# A nanobody against a PNPOx-like domain: its interface, residue by residue

## The target and its site

The target is a pyridoxamine 5'-phosphate oxidase N-terminal domain-containing protein from unclassified Desulfobacterales; the sequence may be one domain of a longer protein. The binder is a nanobody of 116 residues. Both chains are numbered sequentially, so binder positions do not follow an antibody numbering scheme. All structures and effects described here are computed from predicted models and judged at the binding interface; none is measured.

Target sequence: MAKLTQDMKDIMEKTRGYSVATCTKGGIPNVVAMHFVKILSDDEIMMAQIFLKKSFENIQQNPTIAIAVWDYDVKPRKGYQFKGIARIETSGKNYDMAVEMVKAEKPDLTPKSAIVVKITDIFSISPGPNAGKNVEEIE

Starting binder sequence: QVQLVESGGGLVRTGGSLRLSCAASGSISDSYVIKWYRQAPGLQREWIATILSPGLVSYASSVEGRFTGSRENEETVYLYLNNLEPEDTAVYYCEVIGAEPPPTYWGQGTQVTVSS

Predicted structure:
Amino acid sequence: MAKLTQDMKDIMEKTRGYSVATCTKGGIPNVVAMHFVKILSDDEIMMAQIFLKKSFENIQQNPTIAIAVWDYDVKPRKGYQFKGIARIETSGKNYDMAVEMVKAEKPDLTPKSAIVVKITDIFSISPGPNAGKNVEEIE
Amino acid sequence: QVQLVESGGGLVRTGGSLRLSCAASGSISDSYVIKWYRQAPGLQREWIATILSPGLVSYASSVEGRFTGSRENEETVYLYLNNLEPEDTAVYYCEVIGAEPPPTYWGQGTQVTVSS
């Protein structure tokens, strides 16, 4: 079972943004940068949807999502790709957390939804012998 | 709660083939993801495949090119094991991701035994 480690959480807290990939049912890719992301648990991440149009449309037809983060301040540089399945929440605890997170930094903005990602796999994208490997196969 | 049952294991010779099944007690939603694991005696459980959707499967390097995952309907997911080696001897398990409530137990699994 894929779980966020402390190392992954540290990179997520340090990053200035997340690269988020979605695609249509037909596989046409879209990538955006996202700022408002919160760790919910060892296997769930929440993103606040404020301005996303294409990514939001893609998630509705194909819930598969990929999220990449990097830390360039260490050598060798570190990176992870989180793969998962997204659900859209427009009310409830996760949505309220999204509103609170966004309003703390941008008081005039209200997210349209919380995009909650259940992590299915985590890949190392750091350079080196483990590049591209699922973290569950690294020993 | 979705419950999964593994089946299709057995005794085969080196180079043989098997088809494992992961059958659901209910419908497997298109949004669910199925993962395959195996556990040899005295070893930790090892990830071997993730089936995201029909035709979209990732594999551990130890099985890539020999194993093929398939999601053919809403009730059953398959893992085709080809060119089996004695090192593939293990109990094989499946796991569903995205179901609510999530399953809390591994199933009994299905034994694969590869003789030299």

The starting binder sits against target strand residues K118, T120 and D121, target helix residues E136 and E137, and target loop residues M1 and N134. The site is mixed: D121, E136 and E137 are acidic, K118 is basic, and M1 is hydrophobic. In the binder's CDR1, V33 rests on T120, while K35 forms salt bridges with D121 and E136 and a hydrogen bond to the backbone of T120. T50 in CDR2 hydrogen-bonds to D121, and I97 in CDR3 lies against K118 and T120. Framework residues Y37, W47 and S61 contact the target's terminal segments. This design is the first reference.

## CDR1 with its CDR2 and CDR3 neighbours

One variant combines K35→N, T50→R and E95→L. In the reference, K35 holds D121, E136 and the T120 backbone, T50 contacts D121, and E95 only grazes M1. The K35→N, T50→R and E95→L change is predicted to hurt binding badly, and the reference stands. The modelled complex is too uncertain to give new contacts. Asparagine carries no charge to pair with the two target acids, which may contribute, though the three mutations cannot be separated.

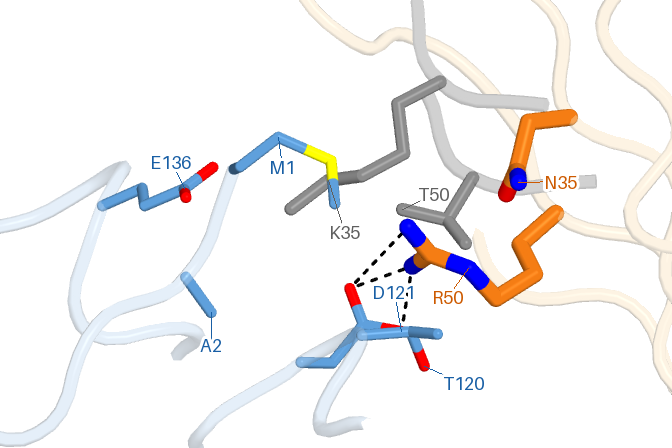
Close-up of K35→N and T50→R near target residues M1, A2, T120, D121 and E136, with old side chains in gray, new ones in orange and the target's in blue. These views use one predicted model apiece and draw its polar contacts as dashes; some don't hold up in repeat predictions, and the text doesn't count them.

The next variant pairs K35→Y with G98→V. K35 has the charged contacts just described; G98, in CDR3, lightly touches I85. Due to K35→Y and G98→V, the interaction is predicted to be severely undermined, so the reference is kept. No reliable arrangement emerges from the model. Tyrosine is large but uncharged, so the loss of the lysine's salt bridges is a likely part of the cost.

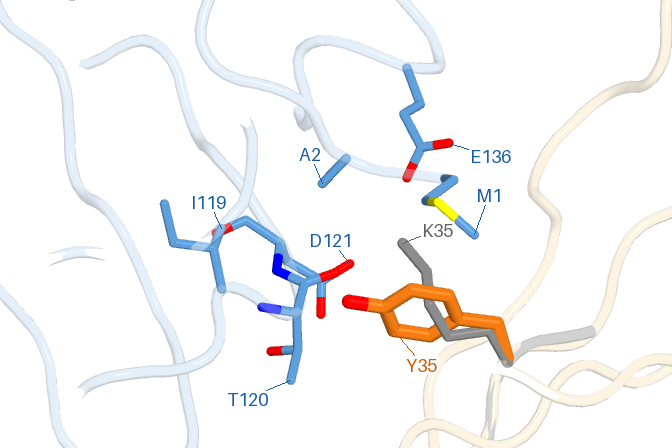
Close-up of K35→Y, with the variant laid onto the earlier design's pose, near target residues M1, A2, I119, T120, D121 and E136.

Another variant carries S31→A and I97→L. S31 in CDR1 makes slight contact with P63 and I85, and I97 lies against K118 and T120. As a result of S31→A and I97→L, affinity toward the target is predicted to be lost, though less drastically than a collapse, and the reference is unchanged. The new contacts cannot be read with any trust. Both replacements are modest in size and polarity, and the contacts do not explain the result.

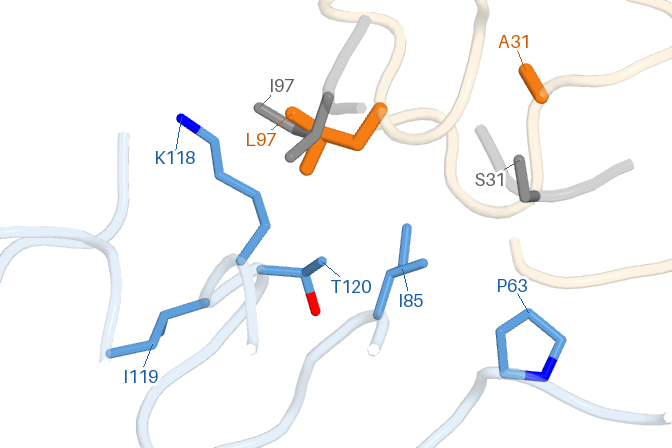
Close-up of S31→A and I97→L near target residues P63, I85, K118, I119 and T120.

## CDR2 and the middle of CDR3

Here P54→F in CDR2 is combined with A99→S in CDR3. Neither old residue has a steady contact with the target. The P54→F and A99→S change is predicted to help binding, and this variant becomes the reference. F54 now lies over K25 and N62, S99 rests on I85 while its backbone hydrogen-bonds to R87, and the unchanged S31 gains contact with P63. The broad aromatic ring probably covers surface that proline left bare, but the share owed to each mutation is unknown.

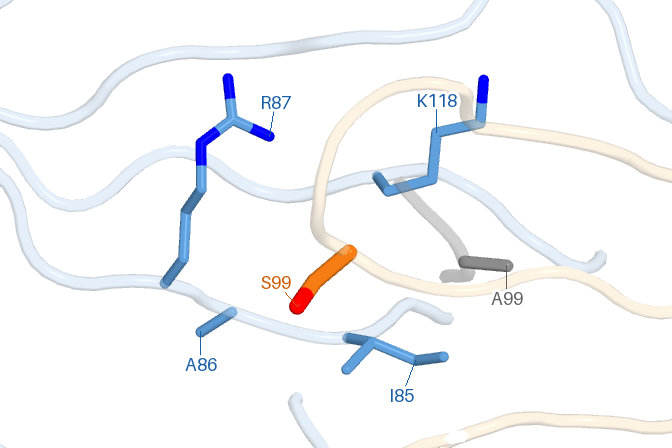
Close-up of A99→S, with the old binder laid onto the new pose, near target residues I85, A86, R87 and K118.

L52→Y and S53→V alter two adjacent CDR2 positions. L52 has no steady target contact, and S53 only brushes T64. Due to L52→Y and S53→V, the interaction is predicted to be reinforced, and the reference moves to this variant. Y52 packs against K83 and D121 and hydrogen-bonds to D121; V53 still only brushes T64. Elsewhere, T104 gains contact with M1, while S31 loses P63 and W106 loses M1. Tyrosine offers both a ring and a polar hydroxyl, a plausible match for this charged patch.

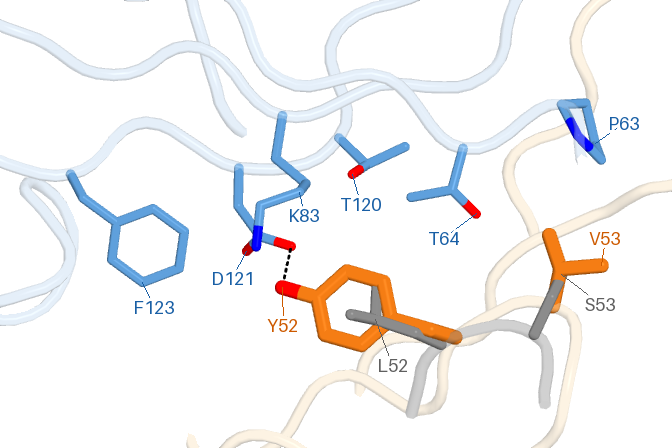
Close-up of L52→Y and S53→V near target residues P63, T64, K83, T120, D121 and F123.

## CDR1 and the far end of CDR3

The variant with S31→D and K35→I changes two CDR1 residues. S31 has slight contact with P63 and I85, and K35 keeps its bonds to D121, E136 and the T120 backbone. As a result of S31→D and K35→I, predicted affinity toward the target is lost by a wide margin, and the reference remains in place. The modelled interface is not dependable enough to describe. Isoleucine cannot answer the charges of D121 and E136, a probable contributor alongside the unresolved effect of D31.

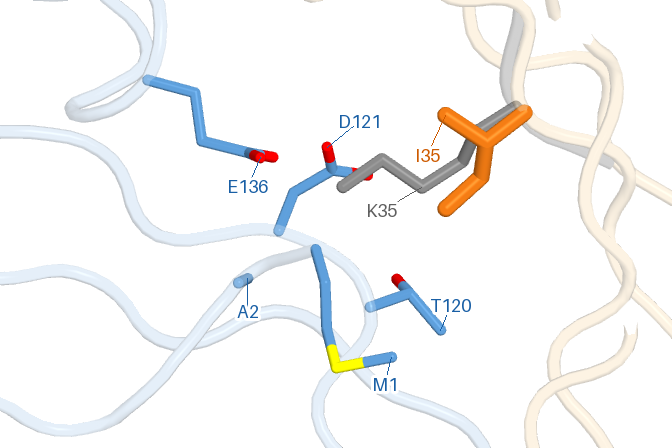
Close-up of K35→I, with the variant laid onto the earlier design's pose, near target residues M1, A2, T120, D121 and E136.

K35→Y returns in a variant that also has G98→E and T104→A. Besides K35's polar contacts, the reference has G98 lightly touching I85 and K118, and T104 resting on M1. The K35→Y, G98→E and T104→A change is predicted to hurt binding severely, and the reference is retained. The binder settles in a different pose: Y35 packs on I88 and hydrogen-bonds to Q60, E98 grazes F56 and Q60, and A104 grazes T90. Loss of the lysine's charge may help explain why the original placement is not kept.

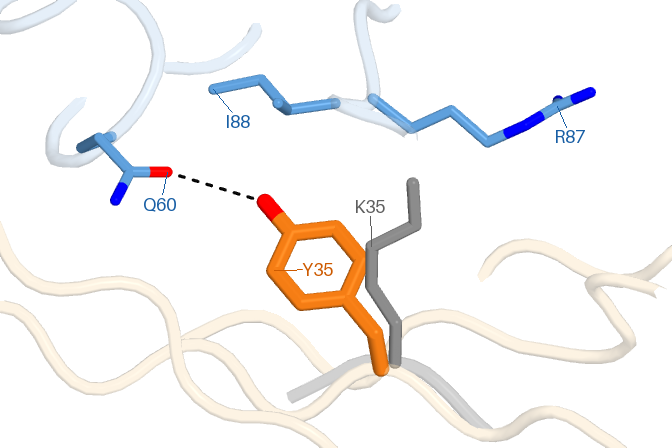
Close-up of K35→Y, with the old binder laid onto the new pose, near target residues Q60, R87 and I88.

Next come V33→Y, S58→T and T104→I together. V33 contacts I85 and T120, S58 in CDR2 lightly touches F123, and T104 rests on M1. Due to V33→Y, S58→T and T104→I, the interaction is predicted to be heavily undermined, leaving the reference as it was. The replacement contacts are too uncertain to interpret. Tyrosine is much bulkier than valine and may not fit against I85 and T120, but the other two mutations could matter as well.

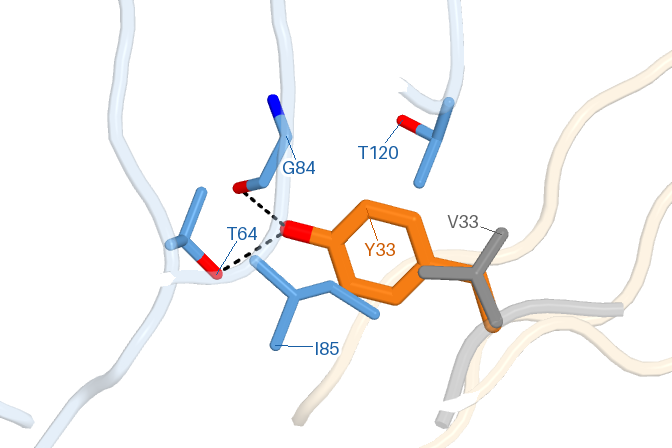
Close-up of V33→Y near target residues T64, G84, I85 and T120.

A further variant contains S31→N, L56→S and T104→R. S31 slightly touches P63 and I85, L56 in CDR2 has no steady contact, and T104 rests on M1. As a result of S31→N, L56→S and T104→R, affinity toward the target is predicted to be gained, and the variant is carried forward as the reference. N31 packs on P63, and S56 remains without a steady contact. R104 keeps M1 while adding a salt bridge with D43 and a hydrogen bond to the I119 backbone. Its positive charge suits D43, a likely but not isolated source of the gain.

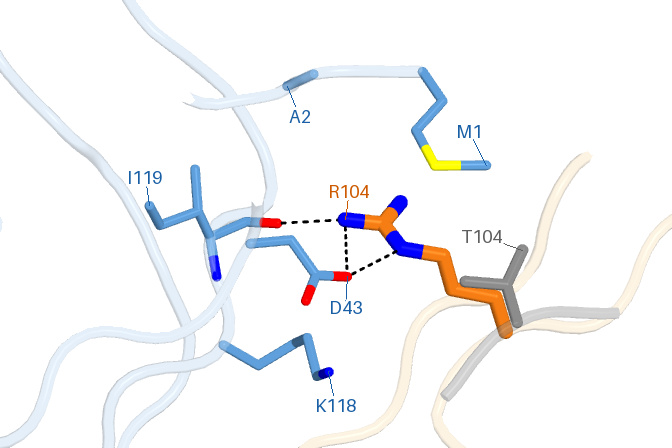
Close-up of T104→R near target residues M1, A2, D43, K118 and I119.

## The CDR2 flank and the CDR3 bend

S58→D and P103→G are introduced together. S58 only grazes F123, whereas P103 packs on K118. The S58→D and P103→G change is predicted to hurt binding badly, and the reference holds. The model gives no trustworthy new interface. The existing contacts do not show which mutation is responsible, or why the drop is so large.

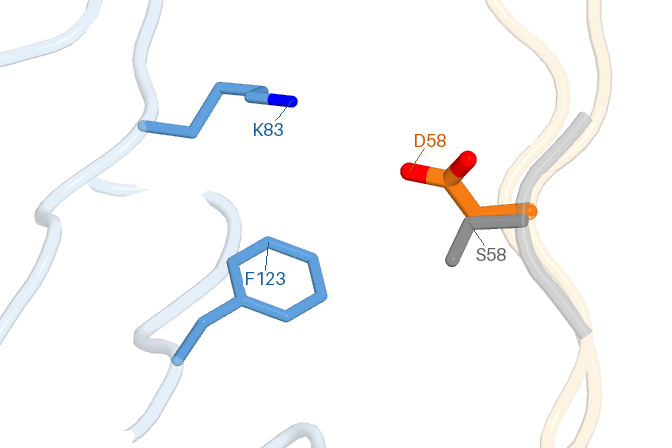
Close-up of S58→D, with the variant laid onto the earlier design's pose, near target residues K83 and F123.

V33→G, S58→G and Y59→N form another combination. V33 lies against I85 and T120, S58 grazes F123, and Y59 has no steady target contact. Due to V33→G, S58→G and Y59→N, the interaction is predicted to be strongly undermined, so the reference persists. Its new contacts cannot be assigned reliably. Glycine has no side chain to replace valine's hydrophobic contact, a plausible part of the loss.

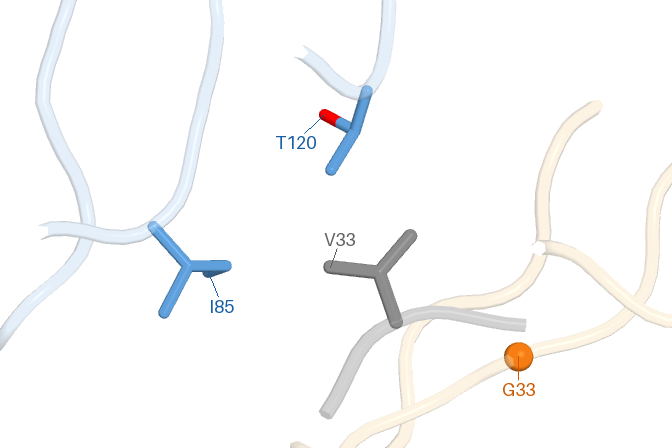
Close-up of V33→G near target residues I85 and T120.

The variant with V53→L, F54→T and E100→D spans CDR2 and CDR3. V53 grazes P63 and T64, F54 covers K25 and N62, and E100 packs on R87. As a result of V53→L, F54→T and E100→D, affinity toward the target is predicted to be lost, plainly rather than drastically, and the reference stays. L53 and T54 have no steady contacts, D100 only skims R87, and P103 loses K118. Threonine is smaller than phenylalanine and lacks its ring, which probably leaves K25 and N62 uncovered.

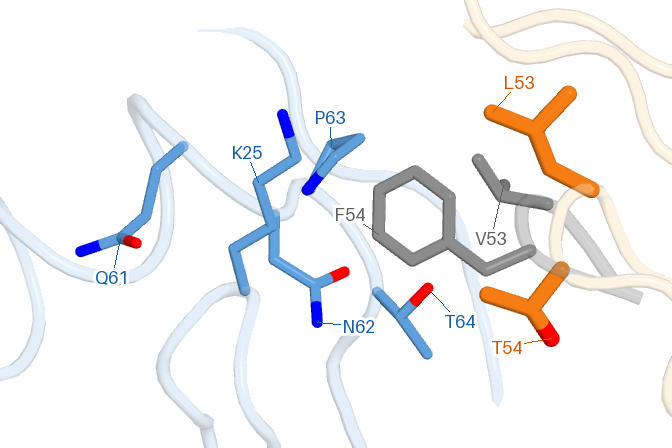
Close-up of V53→L and F54→T near target residues K25, Q61, N62, P63 and T64.

S58→D and P103→G appear again, now joined by P102→D. S58 grazes F123, P102 has no steady contact, and P103 packs on K118. The S58→D, P102→D and P103→G change is predicted to help binding, and it supplies the new reference. D58 still grazes F123, while D102 and G103 touch K118 only lightly. Y52 loses its hydrogen bond to D121 but still packs there, V53 gains P63, and G98's backbone hydrogen-bonds to K118. Since the pair without P102→D is predicted to do far worse, D102 makes the difference in this context, perhaps because its negative charge suits K118.

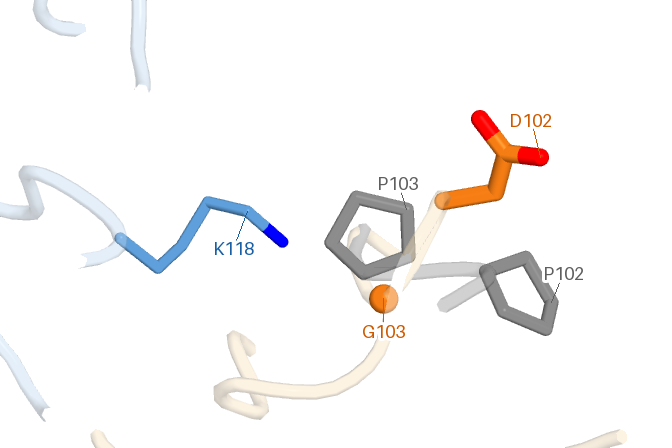
Close-up of P102→D and P103→G near target residue K118.

## CDR1 alongside CDR2 and CDR3

N31→I and G98→T are tested against this reference, in which N31 packs on P63 and G98's backbone hydrogen-bonds to K118. Due to N31→I and G98→T, the interaction is predicted to be essentially undisturbed, and the reference is not replaced. I31 still packs on P63, and T98 only grazes I85 and K118. P101's backbone gains a hydrogen bond to K118, while V53 loses P63 and S99 loses its packing on A86 and R87. These gains and losses may roughly cancel.

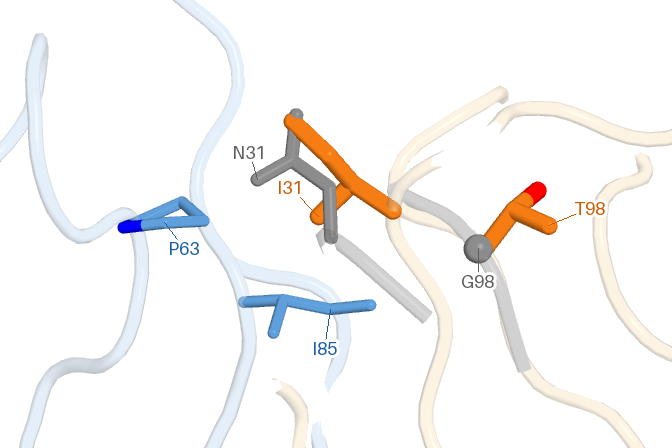
Close-up of N31→I and G98→T near target residues P63 and I85.

K35→P, F54→Y and P101→H touch all three CDRs. K35 bonds to D121, E136 and the T120 backbone, F54 covers K25 and N62, and P101 packs on R87. As a result of K35→P, F54→Y and P101→H, predicted affinity toward the target is lost to a large degree, and the reference is unchanged. The model offers no dependable contacts. Proline cannot supply lysine's positive charge, a likely contributor, while the effects of Y54 and H101 remain unresolved.

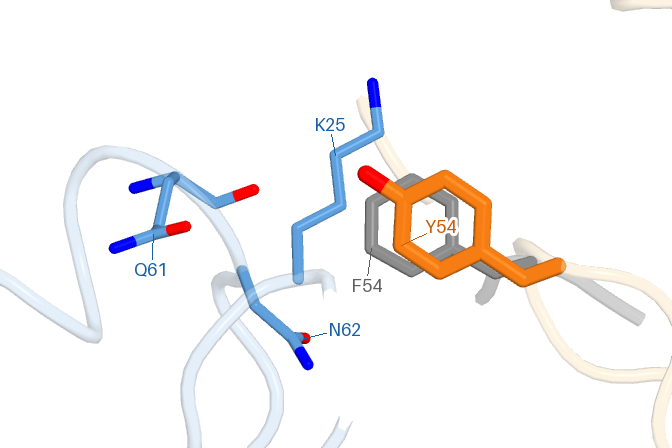
Close-up of F54→Y, with the variant laid onto the earlier design's pose, near target residues K25, Q61 and N62.

## The complete interface

The best design overall is the variant that brought in S58→D, P102→D and P103→G on top of the mutations carried forward before it. It is predicted to be far better than the starting binder, with a well-defined modelled interface.

Final binder sequence: QVQLVESGGGLVRTGGSLRLSCAASGSISDNYVIKWYRQAPGLQREWIATIYVFGSVDYASSVEGRFTGSRENEETVYLYLNNLEPEDTAVYYCEVIGSEPDGRYWGQGTQVTVSS

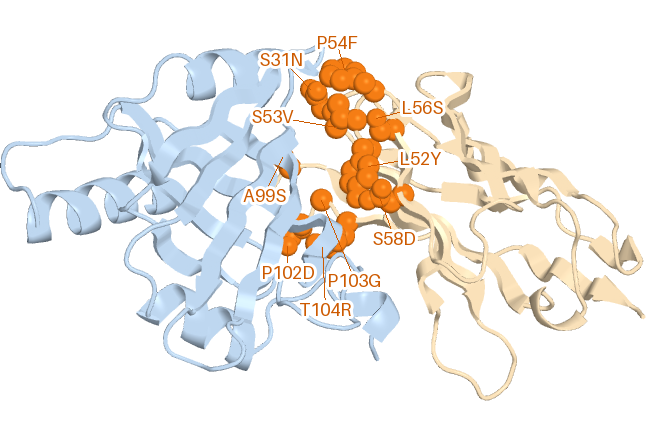
The whole final complex, with the target in pale blue, the binder in pale orange and the side chains that differ from the start as orange spheres.

## What this target wants from a binder

The predictions favor a positive charge at the centre, facing the target's D121 and E136. K35 fills that role, and every variant replacing it, with asparagine, tyrosine, isoleucine or proline, is predicted to fare far worse, though always alongside other mutations. Beside it, V33 suggests a need for a medium-sized hydrophobic side chain against I85 and T120: variants with tyrosine or glycine there both fall sharply, again in combinations.

Around this centre, the predictions favor aromatic residues in CDR2, with Y52 by K83 and D121 and F54 over K25 and N62. Threonine at 54 loses that cover; tyrosine there is untested apart from the loss of K35. In CDR3, I97 contacts K118 and T120, the small S99 lies along I85 to R87, and R104 pairs with D43. An acidic residue at 102, near K118, appears valuable when D58 and G103 are present. Position 31 seems more tolerant, since asparagine and isoleucine both pack on P63.

What to avoid, on this evidence, is removing the central lysine, overfilling or emptying the valine position, or combining S58→D and P103→G without P102→D. Framework residues Y37, W47 and S61 also contact the target, but no variant changes them, so their importance remains open.